Designing a nanobody against MM_0822

How can a binder enclose an exposed tryptophan while also satisfying nearby positive charges and a loop rich in serine and threonine? That is the chemical problem at this site on the UPF0235 protein MM_0822 from Methanosarcina mazei. All structures and binding effects described here come from computation rather than experiment.

Target sequence: MRSMSFEEAIKSLDSGIIVDIEVTPGSRSLSVPSGYNEWRKRIEVKLTRNAQKGKANEQLIESLAELFGICSSDIFISSGATSSKKSLLIKGVSYQQAVLVFGKHLKG

Starting nanobody: DVQLVESGGGLVQPGGSLRLSCAASGFTFRVIMMGWFRQAPGKEREFIGAIKISDGSTYYAVSEKGRFTISRDNSKNTLYLQMNSLRPEDTAVYYCAADVRVVTGDYTDYKDYWGQGTLVTVSS

In silico complex, binder last:
């Protein structure tokens, strides 16, 4: 039941999804996803690059593109570019695909 | 930076009620949300509910059945958890948490602060 609560971070769109993410930049290792924050309703990620100058944002987009097997050009930060709380538009990924992919990694 | 101290835990009989308190101190103007969690022995920590500081709106975990009510006294920087119709399954350490906004330069970060917890035991 706990792994299913992460679905609250994902919203379906006609041509993709919006996902609410919480980023920890400058971590020792890359982990996408790394967990789910239930009270903030955000999927957690750990990135190794700096938060400043868009470096962590680039790594986030590349990591999500790899996770879903899509082009990084289909992923956009829709809010929170300078915040640890971000929302991303991911085109070409269905809600069901997102739940499957995130669920596989969050269930462990 | 922000300190949280829970109180009000103890032993209570099934069907009873208990009110937990969480006193916040330090740079409390940075707190944007406060909430309650609990952890029963051998189980993972469970979200109960939260209150948004700016407008006082509350929300609860999907699994919550309405026996618990979160409220806040702004003048005392104190968060409350009213627990009614307590059951043995409610036995746990209850934690207060704060969602704290931290701005460094042009970047906004968010950090969790936790209290030490207060033990609630529901037993006949």
């Amino acid at each position: 039941m706990r792994s299913m609560s992460f679905e609250e971070a994902i919203k379906s769109l006609d041509s993709g999804i919006i996902v609410d993410i919480e980023v920890t930049p400058g971590s020792r290792s890359l982990s996408v996803p790394s967990g789910y924050n239930e009270w903030r309703k955000r999927i957690e990620v750990k990135l190794t690059r700096n938060a400043q100058k868009g470096k962590a944002n680039e790594q986030l987009i590349e990591s999500l593109a790899e996770l879903f097997g899509i082009c990084s050009s289909d992923i956009f930060i829709s809010s929170g570019a300078t915040s640890s709380k971000k929302s991303l538009l991911i085109k070409g990924v269905s809600y069901q695909q997102a739940v499957l992919v995130f669920g596989k990694h969050l269930k462990g | 930076d922000v300190q949280l101290v829970e109180s009000g835990g103890g032993l209570v009989q099934p069907g009873g009620s208990l009110r937990l308190s969480c006193a916040a101190s330090g740079f409390t103007f940075r707190v944007i949300m406060m909430g309650w969690f609990r952890q029963a022995p051998g189980k993972e920590r469970e979200f109960i509910g939260a209150i948004k500081i700016s407008d006082g709106s509350t929300y609860y975990a999907v699994s919550e059945k309405g026996r618990f009510t979160i409220s806040r006294d702004n003048s005392k920087n104190t968060l409350y958890l009213q627990m009614n119709s307590l059951r043995p399954e409610d036995t746990a350490v209850y934690y207060c948490a704060a969602d704290v906004r931290v701005v460094t330069g042009d970047y906004t970060d968010y950090k969790d602060y936790w209290g030490q917890g207060t033990l609630v035991t529901v037993s006949s």

Numbering runs sequentially along each chain and follows no antibody scheme. Initially, binder residues M33, F37, F47, Y59, A97 and D99 surround target W39, while the binder's third binding loop, CDR3, runs alongside target T82 to S84. Each trial modifies the reference, meaning the best design so far.

1. What do I32D in CDR1 and K111R in CDR3 do? Predicted affinity rises sharply, and this becomes the reference. Where I32 only grazes target K85, D32 forms a salt bridge, and binder M33 gains contact with target R40. Position 111 remains marginal, so the new charge pair is the likelier cause.

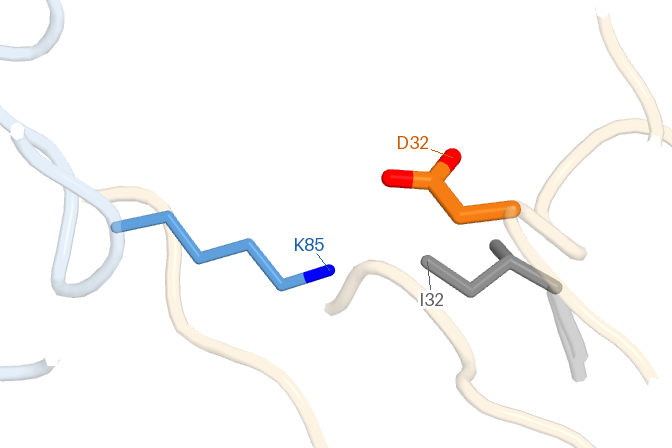
I32D beside target K85, with the old side chain gray, the new one orange and the target blue. Only one of the repeated predictions is pictured each time, with dashes for its possible hydrogen bonds; a bond that most other predictions lack is treated as absent in the text.

2. Do Y107F and T108I in CDR3 matter? The score is essentially unchanged, and the reference stays. F107 gives up a hydrogen bond to the target S84 backbone but keeps the ring's packing and reaches target P25. Position 108 bonds to target T82 and S84 through its backbone, which isoleucine preserves.

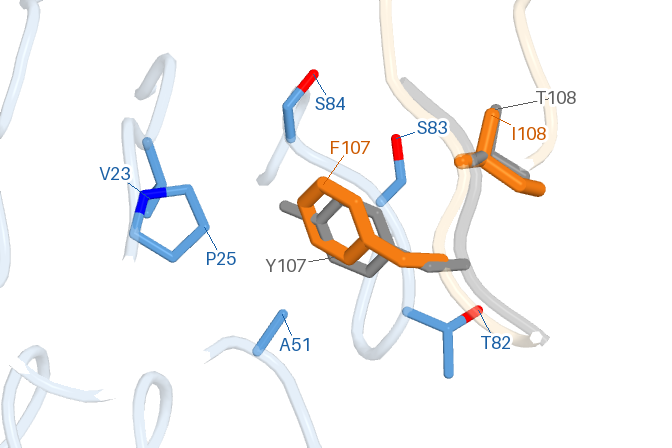
Y107F and T108I with target P25, A51 and T82 to S84.

3. What about Y107L with Y110Q, also in CDR3? The modelled interaction gets weaker, so neither is kept. Leucine merely brushes target A51 and T82, suggesting that it cannot replace the ring's broad surface. Q110 still rests against target K85, but binder D32 loses its salt bridge there.

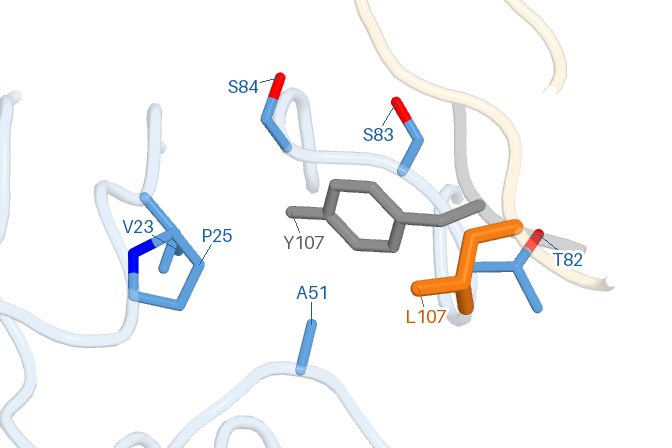
Y107L with target P25, A51 and T82 to S84.

4. How does M33L in CDR1 fare alongside T108I and D109F in CDR3? The modelled interface improves greatly, giving a new reference. F109 trades a hydrogen bond to target S84 for packing against target P25, while L33 and I108 retain their predecessors' contacts. The binder's Y110 backbone also gains a hydrogen bond to target R40. Aromatic rings suit proline's nonpolar face, a plausible explanation, though no substitution is tested alone.

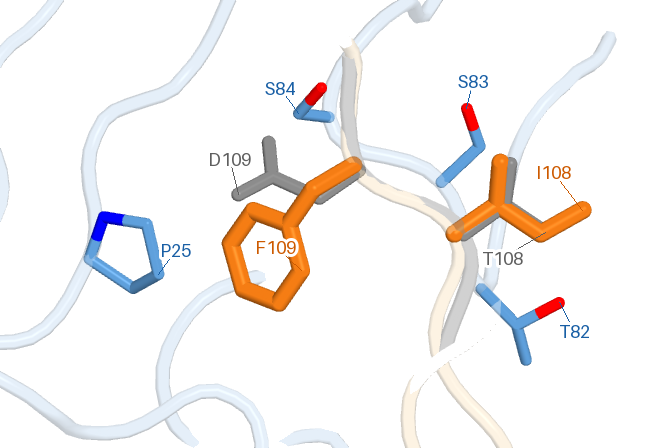
T108I and D109F with target P25 and T82 to S84.

5. What follows from R30S in CDR1 with D99N and Y107F in CDR3? This is a better predicted binder, and it becomes the reference. N99 replaces salt bridges to target R40 and K85 with a hydrogen bond to K85, and binder D112 gains packing against target W39. F107 keeps the ring contacts, while position 30 has no lasting contact either way. These changes do not clearly explain the gain.

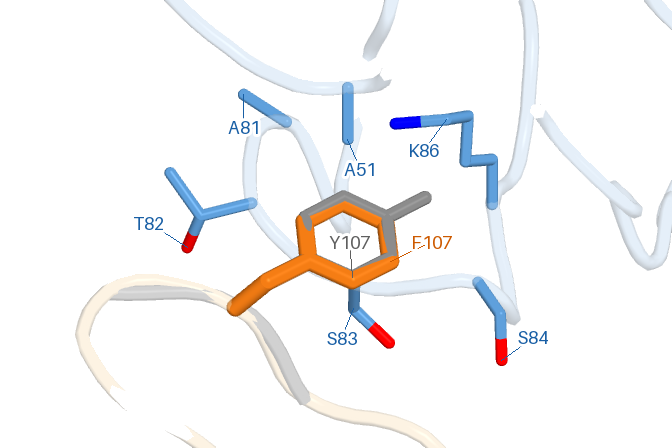
Y107F with target A51 and A81 to S84.

6. What happens with N99G, F107Y and F109Y? Predicted affinity falls steeply, and the reference stands. Both tyrosines preserve the ring packing, but glycine loses the hydrogen bond to target K85 and most contact with W39. Binder D32 also loses its salt bridge. Removing the side chain at 99 is probably the main cost.

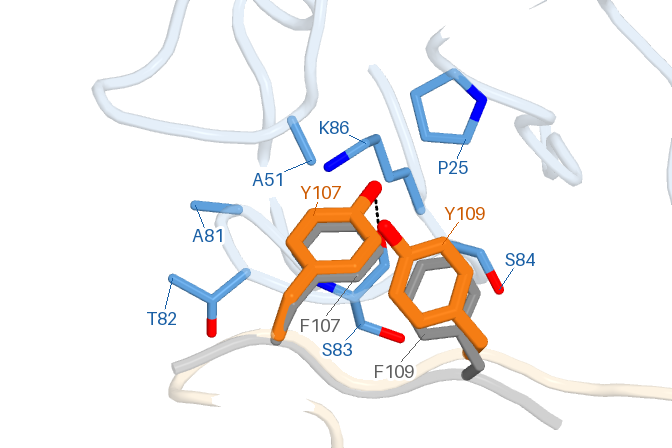
F107Y and F109Y with target P25, A51 and T82 to S84.

7. How does CDR3 respond to A98I, F107I and D112N? The design is far inferior by the score and is dropped. It has no reliable binding pose, so its contacts cannot be interpreted. The substitutions add bulk near target W39, remove the ring at 107 and neutralize a partner of target R40; any could contribute.

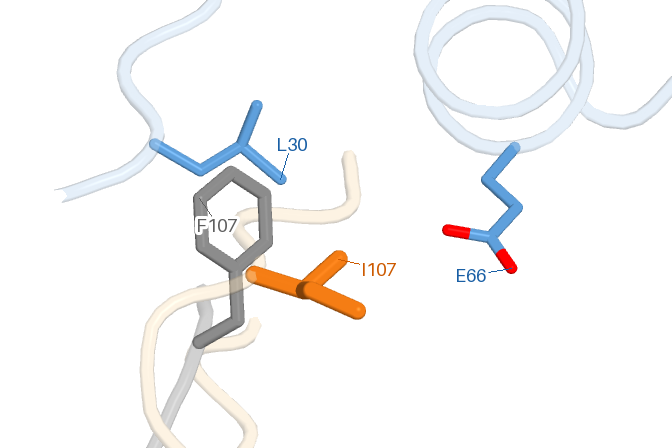
F107I with target L30 and E66, the old binder overlaid on the new pose.

8. Where do L33I, F107Y and I108T lead? They give a poorer predicted binder and are set aside. Y107 adds hydrogen bonds to the target backbone and T108 keeps the backbone pairing, but I33 loses target R40 and binder Y59 stops packing against target W39. Since the reverse changes at 107 and 108 are jointly neutral in trial 2, isoleucine's different branching is the likelier problem.

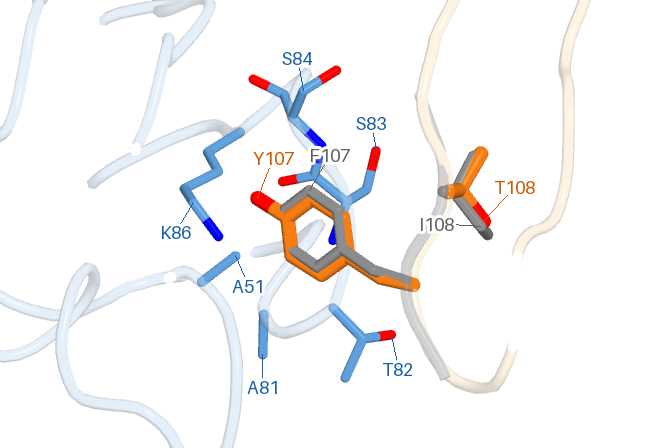
F107Y and I108T with target A51 and A81 to S84.

9. What is the effect of M34I in CDR1 with D106T and F109S in CDR3? The modelled interface deteriorates, leaving the reference in place. Positions 34 and 106 hardly meet the target before or after. Serine gives up the packing against target P25, which supports a role for the ring at 109.

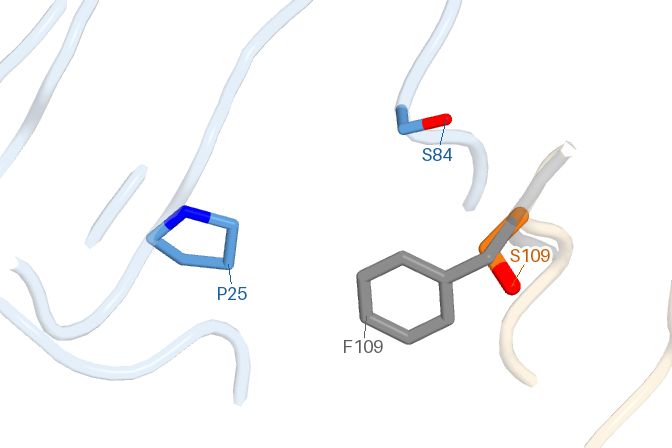
F109S with target P25 and S84.

10. How do the polar substitutions L33N and F107E fare? The modelled interaction gets much weaker, and both are discarded. N33 gains a hydrogen bond to the target W39 backbone but loses R40, while E107 no longer lies against target S83 and S84. The new bond apparently cannot repay the lost packing and the cost of stripping water from polar groups.

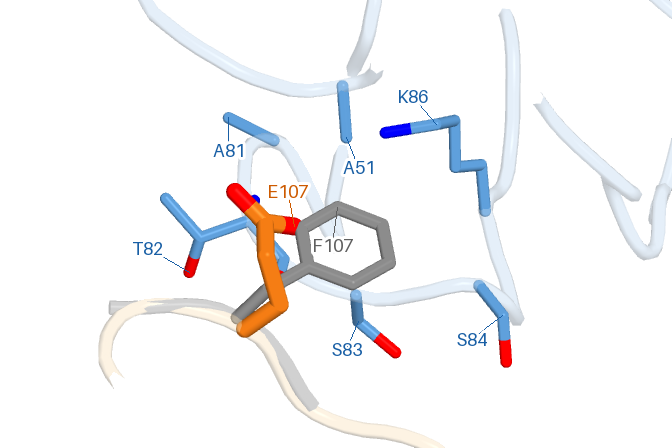
F107E with target A51 and A81 to S84.

11. What comes of M34W, Y59W and Y110K, one in each CDR? Predicted affinity falls sharply, so the reference holds. No dependable pose emerges. In the reference, Y59 fits against target W39 and K41, and Y110 against target K85, so crowding or charge repulsion is possible.

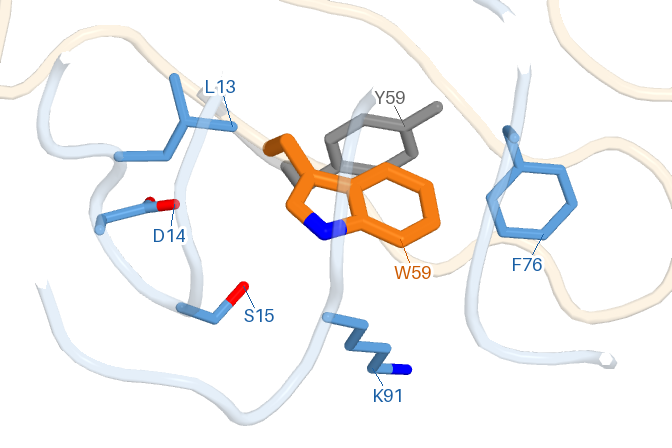
Y59W with target L13, F76 and K91, the old binder overlaid on the new pose.

12. And A50M in CDR2 with Y110R? This is a far poorer predicted binder and is not kept. Its placement is again uncertain. Methionine may overfill the space where A50 meets target W39, and arginine would bring positive charge near target R40 and K85.

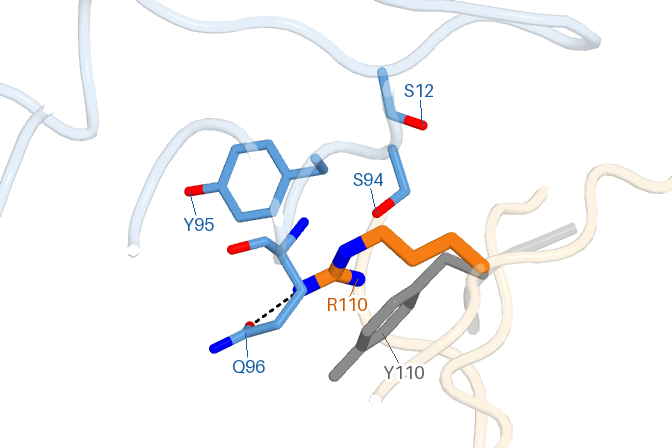
Y110R with target S12 and S94 to Q96, the old binder overlaid on the new pose.

13. What do I108Y and R111Q change? Predicted affinity stays about level, and the reference is retained. The pose differs, however: Y108 lies against target G54, K55 and E58 instead of pairing with T82 and S84, and Q111 skims target A81 and T82. Similar scores can therefore conceal different interfaces.

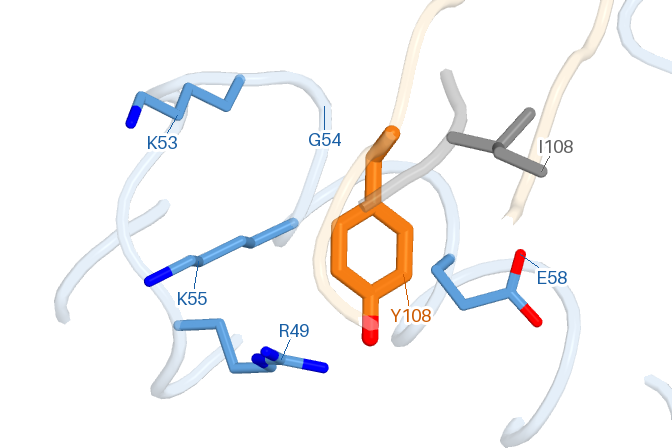
I108Y with target G54, K55 and E58, the old binder overlaid on the new pose.

14. How does L33A combine with F107Y? The modelled interface deteriorates severely, and the pair is dropped. Y107 keeps its packing, but A33 scarcely reaches target W39 and loses R40, while binder A50 also loses W39. The likely cause is the space that leucine leaves empty.

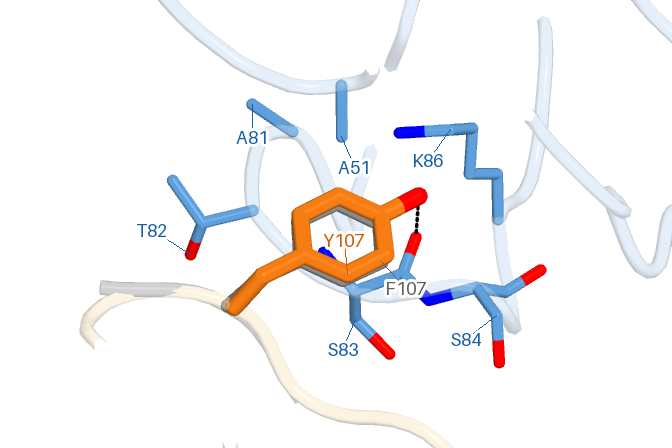
F107Y with target A51 and A81 to S84.

15. What results from N99Y, F107L and D112Y? The design is far inferior by the score, so the reference remains. Without a trustworthy pose, explanations are tentative: the tyrosines may crowd target W39, and both the charge that pairs with target R40 and the ring at 107 are gone.

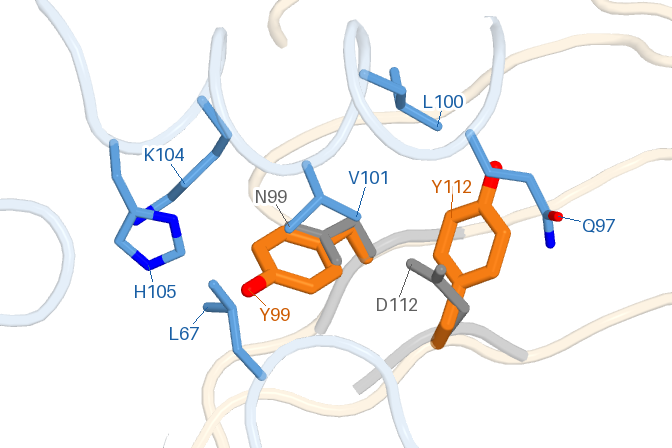
N99Y and D112Y with target L67, L100 and K104, the old binder overlaid on the new pose.

16. What about L33Y, F107T and I108Y? The modelled interaction gets far weaker, and none is adopted. The binder cannot be placed with confidence. Extra bulk beside target W39 and loss of the ring at 107 are plausible causes, but their effects cannot be separated from that of I108Y.

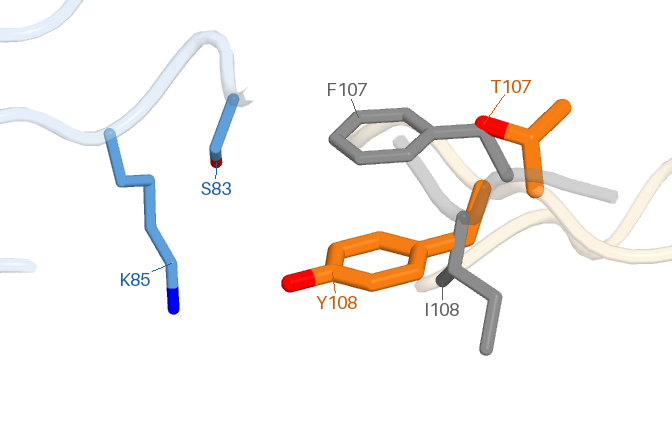
F107T and I108Y with target S83 and K85, the old binder overlaid on the new pose.

The best design overall comes from trial 5 and carries R30S, I32D, M33L, D99N, Y107F, T108I, D109F and K111R. It is a far better predicted binder than the starting nanobody, with a confidently modelled interface.

Final sequence: DVQLVESGGGLVQPGGSLRLSCAASGFTFSVDLMGWFRQAPGKEREFIGAIKISDGSTYYAVSEKGRFTISRDNSKNTLYLQMNSLRPEDTAVYYCAANVRVVTGDFIFYRDYWGQGTLVTVSS

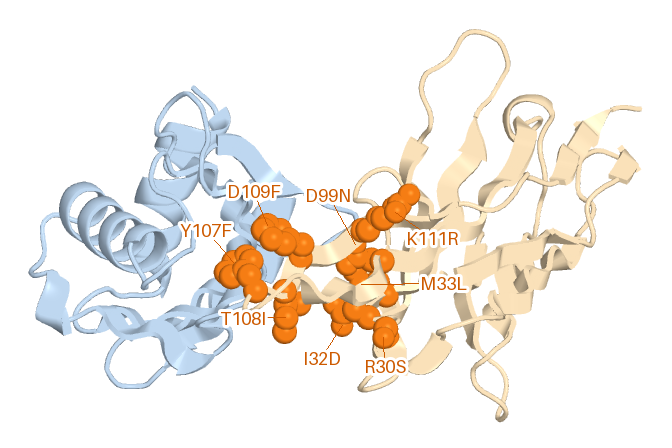
The final complex, with the target pale blue, the binder pale orange and side chains that differ from the start as orange spheres.

The predictions favor a close-fitting pocket around target W39, built from binder L33, F37, F47, A50, Y59, A97, N99 and D112. Leucine appears to suit position 33, and a compact polar side chain suits 99. Acidic residues at binder positions 32 and 112 complement target K85 and R40, respectively. In CDR3, the predictions favor an aromatic ring at 107 against target A51 and T82 to S84, backbone pairing at 108, another ring at 109 against target P25, and Y110 beside target K85. Although the substitutions are always tested in combination, the results argue against shrinking or overfilling the tryptophan pocket's side chains, removing the rings at 107 and 109, neutralizing 112, or placing positive charge at 110.